# Designing a minibinder against YncA

Our target was the L-amino acid N-acyltransferase YncA from Palleronia, and our starting design was a minibinder of 66 residues.

Target sequence: MVQIRPATPDDTQDIVTLLDALIAAGKRTIPGDEAYVRAHYTGGTRLVTHLALESDRVLGLQVLSRSDGASPYGTPEGWGAIGTHVHPEAGGRGIGRRLFVETLAAARAAGLTEIEAAIGLHNVEGQAYYEAMGFRTWRTTSERNCKRFDVTRATPLG

Starting design: GLSFEELLEIAKEYKFKNMQEAKLFMQFVKKEFGDERGKEFLERYAKEVKNKRVKRFAELFIKFNF

Modelled complex:
Amino acid sequence: MVQIRPATPDDTQDIVTLLDALIAAGKRTIPGDEAYVRAHYTGGTRLVTHLALESDRVLGLQVLSRSDGASPYGTPEGWGAIGTHVHPEAGGRGIGRRLFVETLAAARAAGLTEIEAAIGLHNVEGQAYYEAMGFRTWRTTSERNCKRFDVTRATPLG
Amino acid sequence: GLSFEELLEIAKEYKFKNMQEAKLFMQFVKKEFGDERGKEFLERYAKEVKNKRVKRFAELFIKFNF
Repeated sequence: MVQIRPATPDDTQDIVTLLDALIAAGKRTIPGDEAYVRAHYTGGTRLVTHLALESDRVLGLQVLSRSDGASPYGTPEGWGAIGTHVHPEAGGRGIGRRLFVETLAAARAAGLTEIEAAIGLHNVEGQAYYEAMGFRTWRTTSERNCKRFDVTRATPLG
Repeated sequence: GLSFEELLEIAKEYKFKNMQEAKLFMQFVKKEFGDERGKEFLERYAKEVKNKRVKRFAELFIKFNF
């Protein structure tokens, strides 16, 4: 049975293991070591990171942070910024949708009105995922399609 | 160049900077020795390397690329 819950610092090594699987499968090129995980997923200034777990294995994560206007992706100040990773073997199980149900609830509780997903132009799977969750492209850079979700509107749960 | 056994002995002692470097090495092994011998190489490597993270990564690489 897959459980969804917020990450804590104790989850750092299990998140490293998830990121290693993505690297091995060719789905990630950025290193995902312990320092990176603590800075971006289990520590720092993020609002929440949700984990999808089965037994003692992390199958996915979704991080939500509030932009301070200094985002390297240009996310507007005060908006949510979201990232999603699902284990290569856990695809097709609705894990990304289940993560977003919880992350959207957290975004609403935090008073966010918009969330941005900044998705690489060649990341076809990520583009399709965020479109299915209700994100729509609102700007494009040389490297990314940036998709916006309106937190204040009713959203179909998938 | 290096034989299968010579490269295996060197690789077991090599310390990768990160797992992206480990991935590039294993892609090189697959290219250099082909699917059958490259898989054999990485299976032995995974059994013999002492670093637990690298061992797990090699097992994942074999699973996803062979």

Every structure and binding outcome here was predicted by computer, and none was measured.

The binder began with its helix 4 lying along a target helix. Binder R53 formed a salt bridge with target D20, R56 rested on target T17, F57 covered target D20, I23 and A24, and L60 met target A21. Further along, binder F64 sat between target A21, A24 and A25 and the loop residues P88 and E89. Binder K63 paired with that same E89, while N65 hydrogen-bonded to the backbone of target A24. Off to the side, binder K23 in helix 2 touched target I23, and N18, in a loop, touched target P31.

A script chose the edits, all in the binder, and each design was built on and compared with the best design so far.

## Position 20 and its partners across the binder

Under Q20→N + F64→M, predicted affinity for the target went down sharply. Binder Q20 had only grazed target I23, R28 and T29, whereas F64 had been nestled between the target's helix and loop. The variant could not be placed reliably on the target. Losing the ring is a plausible cause, but the two edits cannot be separated.

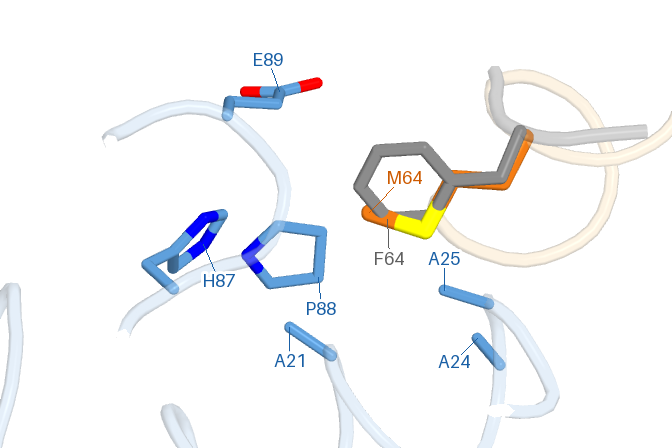
F64→M near target A21, A24, A25, P88 and E89, with the old side chain in gray, the new one in orange and target residues in blue. The close-ups each come from a single predicted structure, whose polar contacts are dashed; the text counts only contacts that most of the models share.

Next came Q20→I, and the binder's modelled hold became much tighter. Where glutamine had skimmed the surface, isoleucine settled against target I23, T29, I30 and P31. That patch is largely nonpolar, so a branched hydrocarbon probably suits it better than an amide that must shed water. We carried I20 forward.

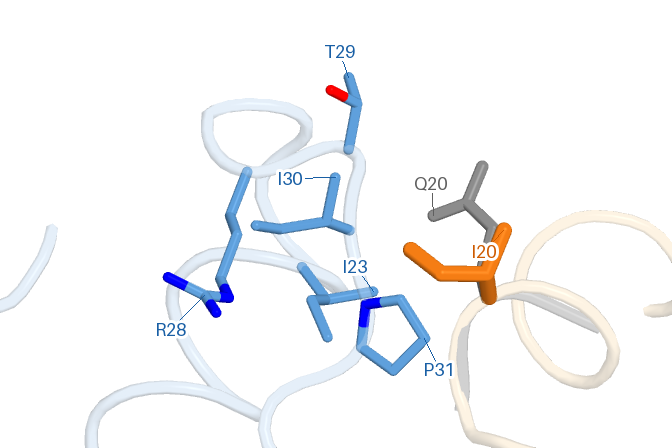
Q20→I beside target I23, R28, T29, I30 and P31.

With I20→Q + R37→E, the computed affinity fell steeply. The restored glutamine kept target T29 but lost I23, I30 and P31. Binder position 37, in helix 3, had no lasting contact with either side chain. Undoing the isoleucine could account for the drop, though the charge reversal may have contributed.

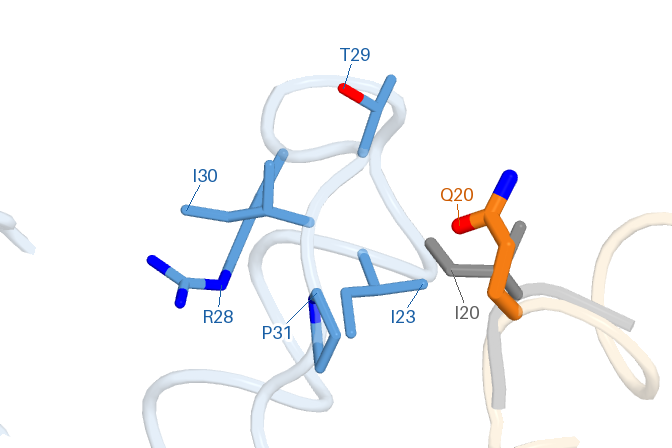
I20→Q with target I23, R28, T29, I30 and P31.

## Helix 4 along the target's helix

For the F61→M variant, expected binding was on par with the best design so far. Methionine leaned on target A24, which phenylalanine had hardly reached. Binder K23 gained a hydrogen bond to the backbone of target I23 and R53 reached target V16, but F64 lost target A21. These shifts apparently balanced out, and we kept F61.

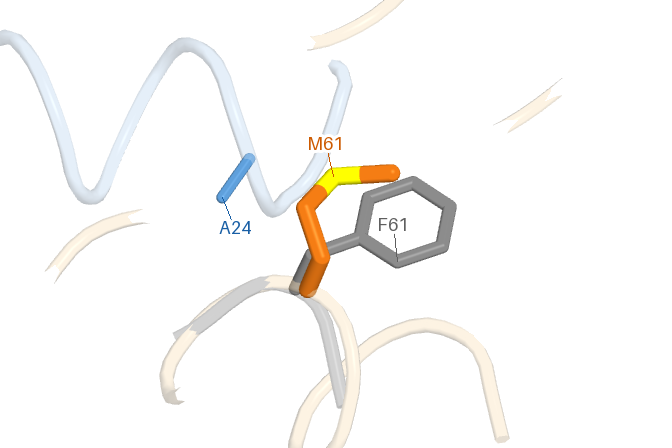
F61→M next to target A24.

R53→K yielded a far looser binder in the prediction. Arginine had formed a salt bridge with target D20; lysine merely brushed target Q13 and E34. Both are positive, so charge alone was evidently insufficient. Arginine's longer reach and broad guanidinium group probably let it engage the aspartate.

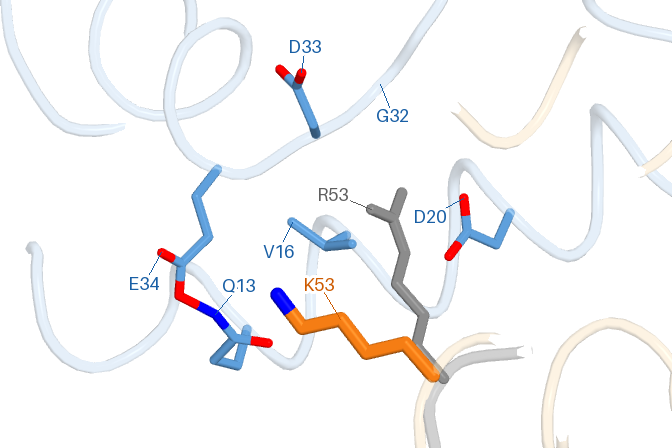
R53→K among target Q13, V16, D20 and E34.

When F57→E was applied, predicted binding weakened greatly. The ring had covered target D20, I23 and A24, and without it no dependable bound arrangement emerged. Glutamate would put a negative charge beside an aspartate and on nonpolar surface, both likely to be costly.

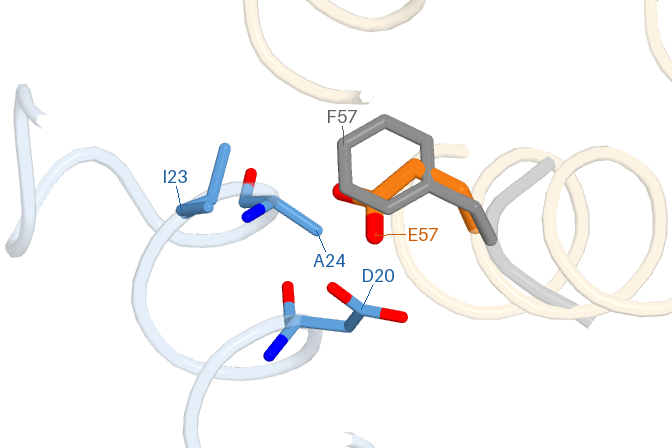
F57→E, laid onto the earlier design's pose, with target D20, I23 and A24.

Under I20→Q + F57→V, modelled affinity went down a long way, and the binder's placement was again uncertain. These edits altered side chains that had both lain against target I23. Valine is hydrophobic but probably too short to replace the ring. Still, glutamine at binder position 20 was already a predicted handicap, so valine's own effect remained unknown.

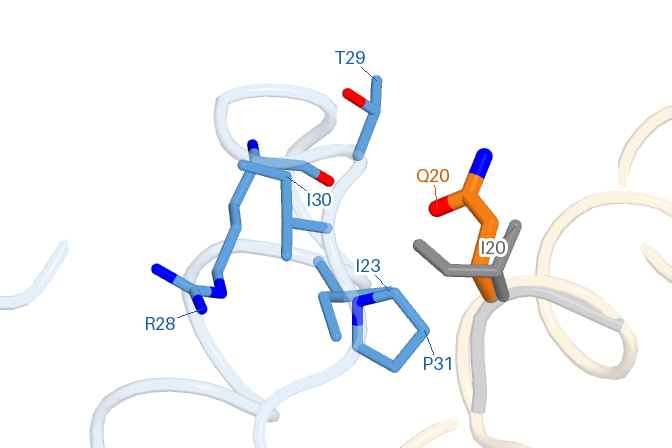
I20→Q facing target I23, R28, T29, I30 and P31.

We then had F64→H, with a much looser predicted hold. Histidine retained target A25, P88 and E89 and even hydrogen-bonded to E89, but it lost A21 and A24. The lesson seems to be that a new hydrogen bond need not repay lost hydrophobic packing: the smaller, more polar ring left the alanines behind.

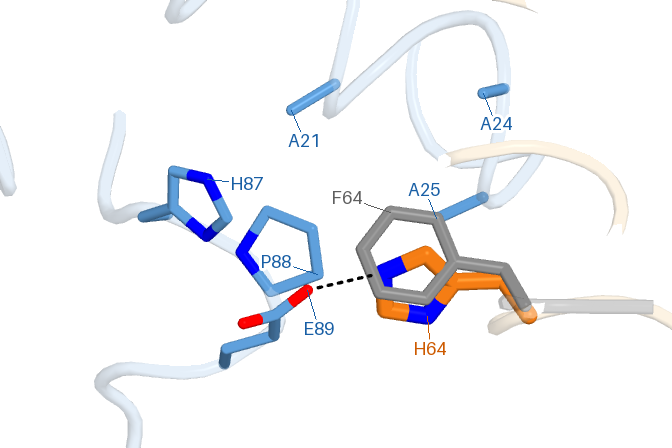
F64→H between target A21, A24 and A25 and target H87, P88 and E89.

With M19→L + L60→E, computed affinity fell heavily, leaving no trustworthy model of the complex. Binder M19 had been in faint contact with target D20 and I23, while L60 had rested on target A21. Placing a carboxylate against that alanine's methyl group looks unfavorable, but neither edit was tried alone.

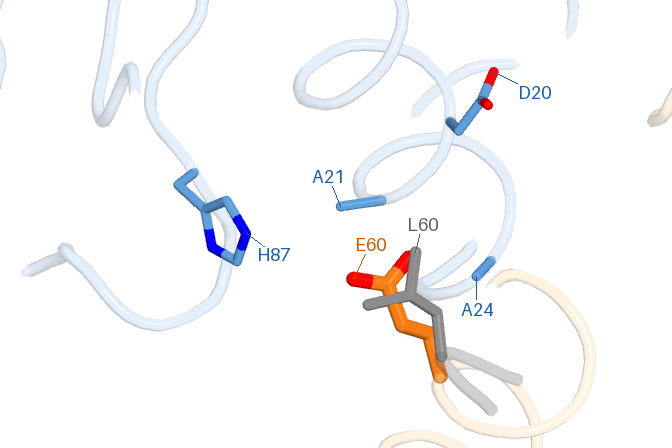
L60→E near target D20, A21, A24 and H87.

## The loop at N18 and the ends of helix 4

For N18→S + I20→M, we expected far weaker binding than from the best design so far. Serine lost asparagine's contact with target P31. Methionine kept target I23 and T29 but missed I30 and P31, while binder R56 gained a hydrogen bond to target T17. Both edits gave up contact with the target's proline, which may explain the drop without telling us which mattered more.

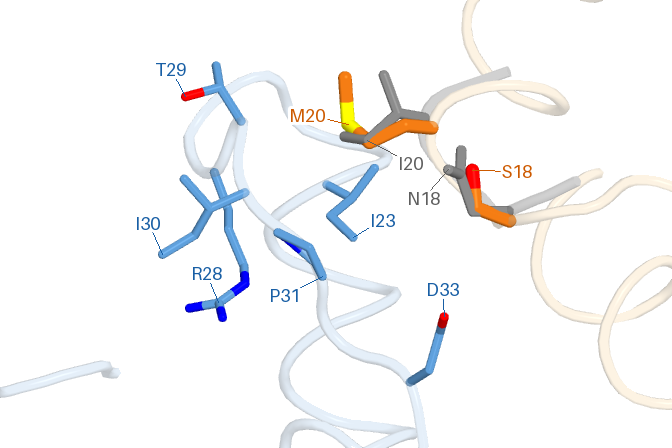
I20→M and N18→S with target I23, T29, I30, P31 and D33.

N18→M + N65→Y also yielded a much looser binder in the model. Locally, little changed: methionine still touched target P31, and tyrosine preserved the hydrogen bond to target A24's backbone. Binder R53 even picked up target V16. However, binder I20 came away from target I23, T29 and I30, suggesting that the cost lay in disturbing an unedited residue.

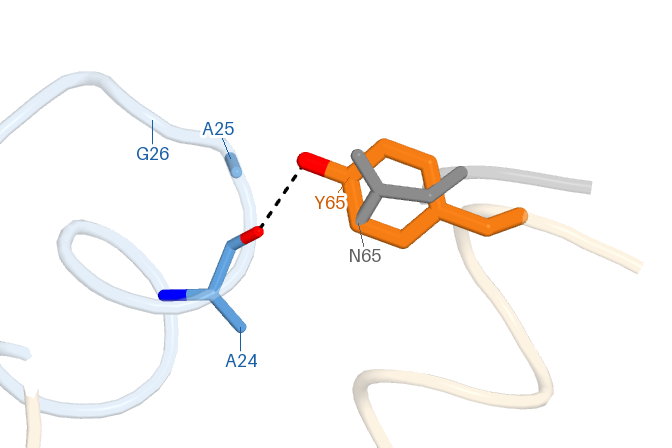
N65→Y beside target A24, A25 and G26.

When R53→Y + F64→N was applied, predicted binding weakened severely, and no convincing docked structure remained. Tyrosine could not supply the charge that had paired with target D20, and asparagine is small and polar for the hollow around target A21, A24 and A25. Either loss might have been enough.

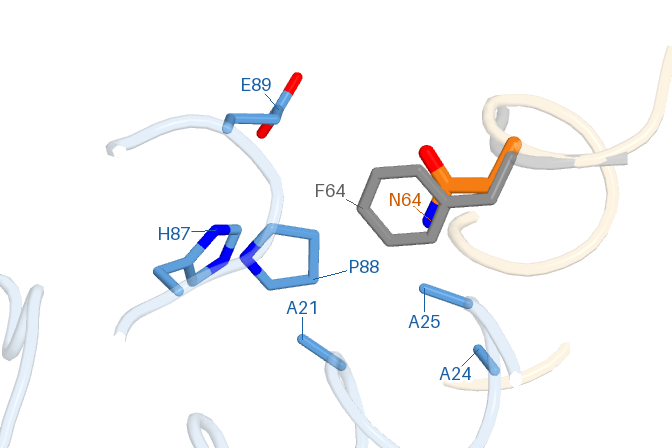
F64→N, laid onto the earlier design's pose, with target A21, A24, A25, P88 and E89.

## Helix 2, helix 3 and the following loop

Under K23→Y, predicted affinity went up. Lysine had touched only target I23; tyrosine extended across I23, A24 and G26, and binder M19 now rested on target I23 as well. Alanine and glycine leave a shallow, uncharged surface that a flat ring can probably cover well. Y23 joined I20 in the best design so far.

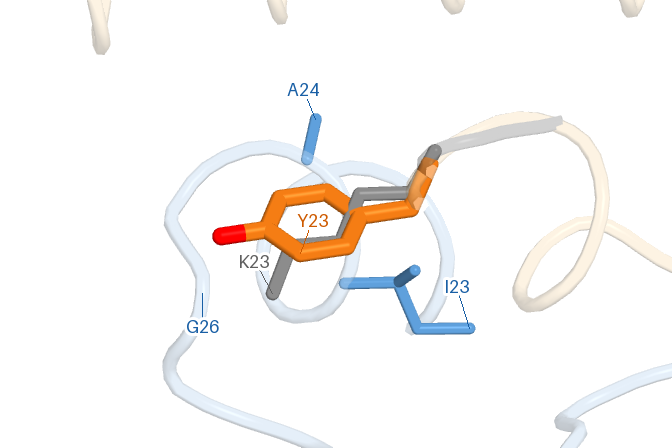
K23→Y over target I23, A24 and G26.

The next edit was Y45→F, and the modelled hold was neither tighter nor looser. Neither ring at this helix 3 position made sustained contact with the target, so removing the hydroxyl presumably left the interface alone. We retained Y45.

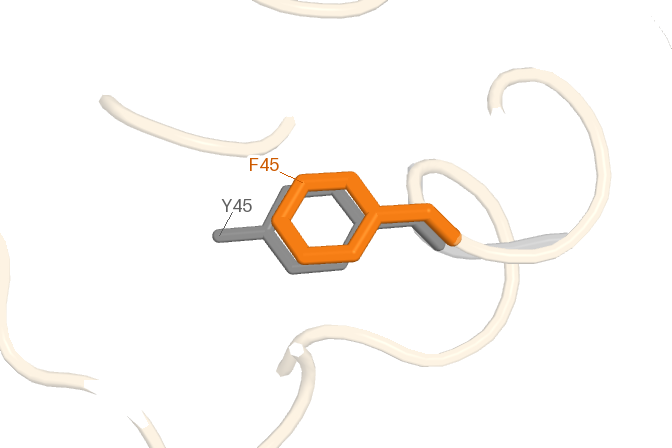
Y45→F, with no target residue close enough to draw.

With N51→S, computed affinity stayed about where it was. This binder loop position did not engage the target before or after, which fits an uneventful exchange of small polar side chains. N51 stayed.

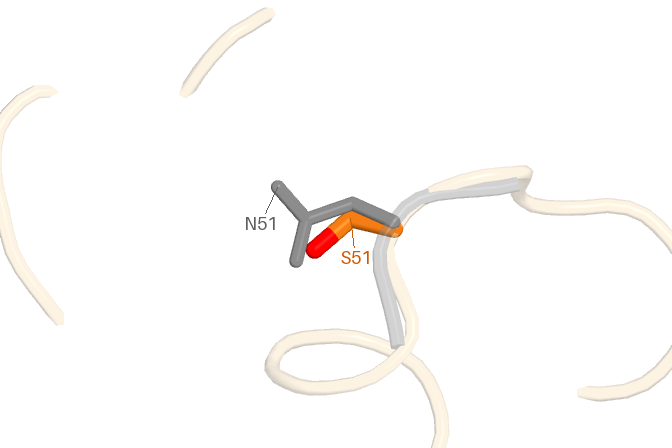
N51→S, with no target residue near enough to be shown.

## The face and edges of helix 4

For F57→E, now made with Y23 present, expected binding was far weaker than that of the best design so far. Once more, removing the ring from target D20, I23 and A24 left the binder without a credible placement. The added tyrosine evidently could not compensate.

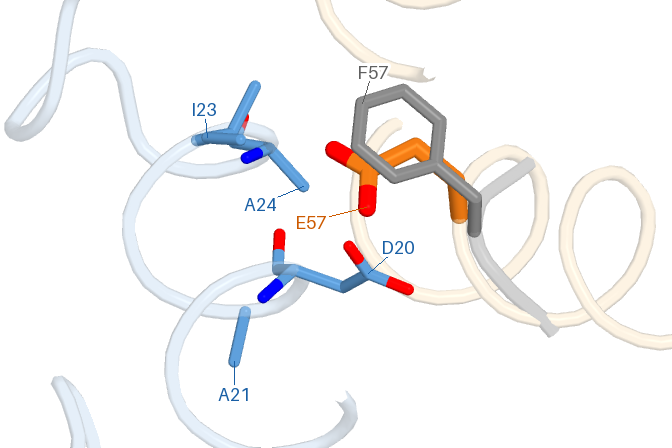
F57→E, laid onto the earlier design's pose, with target D20, A21, I23 and A24.

K63→Y yielded a roughly equivalent binder in the prediction. Tyrosine still lay against target E89, exchanging lysine's salt bridge for a hydrogen bond, and binder R56 gained a salt bridge to target D20. A positive charge at position 63 thus seemed dispensable, at least with these compensations. We kept K63.

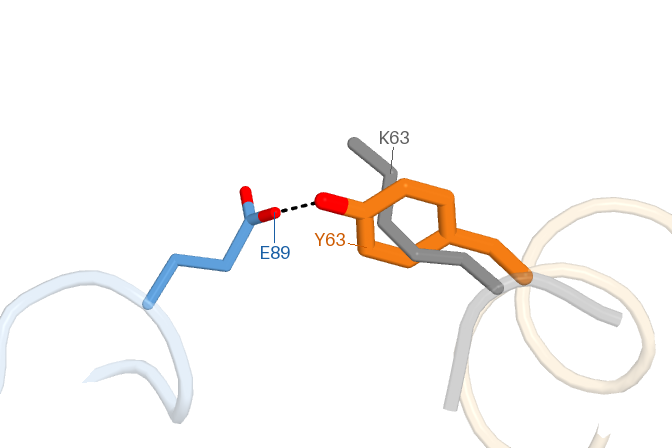
K63→Y alongside target E89.

When N65→Y was applied alone, modelled binding persisted essentially unchanged. Tyrosine kept the hydrogen bond to target A24's backbone, added bonding to the backbone of A25 and G26, and leaned on A25. Those contacts do not explain the flat result, and N65 stayed. The comparison casts suspicion on N18→M in the earlier pair, although that design lacked Y23.

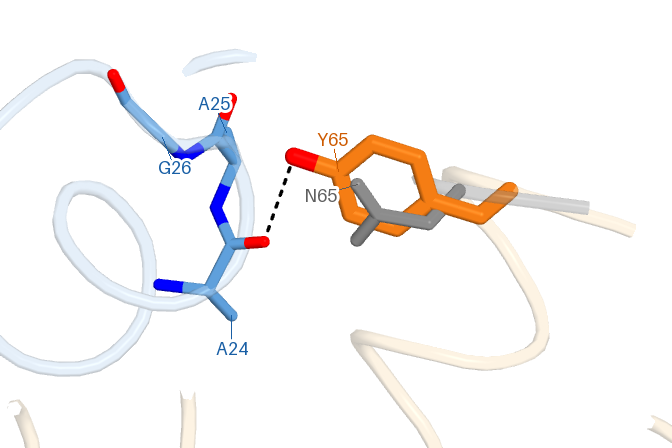
N65→Y with target A24, A25 and G26.

Under K52→E + R56→K, predicted affinity went up. Binder position 52 had no stable target contact either way, and lysine at 56 gave up arginine's contact with target T17. The contacts offer no explanation. Altered charge balance within helix 4 is a possibility, but neither edit can take individual credit. We carried both forward.

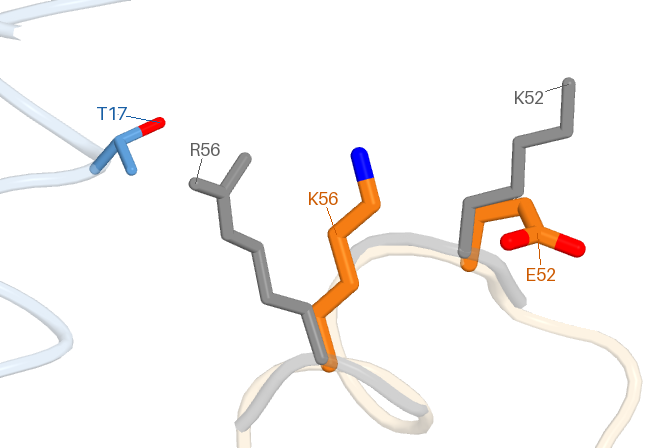
R56→K and K52→E, with target T17.

## The assembled interface

The best design overall carried Q20→I + K23→Y + K52→E + R56→K. It was predicted to bind far better than the starting design, and its interface was modelled with confidence.

Final design: GLSFEELLEIAKEYKFKNMIEAYLFMQFVKKEFGDERGKEFLERYAKEVKNERVKKFAELFIKFNF

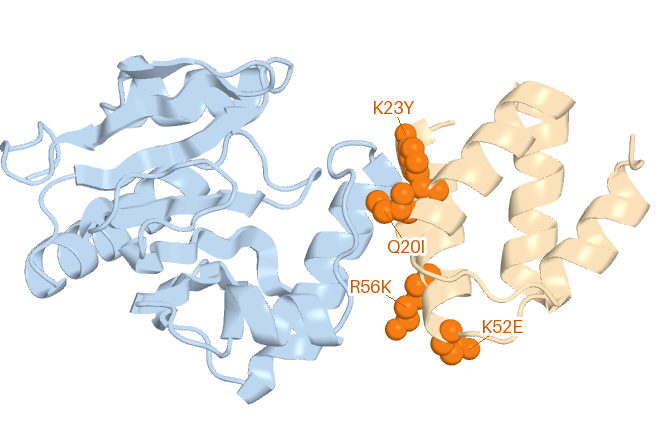
The whole final complex, with the target in pale blue, the binder in pale orange and side chains that differ from the start as orange spheres.

So what does this target want? The predictions favor hydrophobic cover along its helix and neighboring loops. That means phenylalanine at binder position 57, over target D20, I23 and A24, and at 64, between the alanines and P88 and E89. From helix 2, they favor a branched nonpolar I20 against target I23, T29, I30 and P31, and an aromatic Y23 across target I23, A24 and G26. Binder L60 on target A21 and N18 on target P31 seem worth preserving, though both were changed only in pairs.

Among the polar contacts, the predictions favor arginine at binder position 53, paired with target D20. Positions 61, 63 and 65 tolerated the replacements tried, and the E52 and K56 pair improved predicted binding for unclear reasons. The things to avoid, by these predictions, are an acid at 57, a smaller polar side chain at 64, glutamine at 20, lysine at 53, and nearby edits that pull binder I20 off its patch.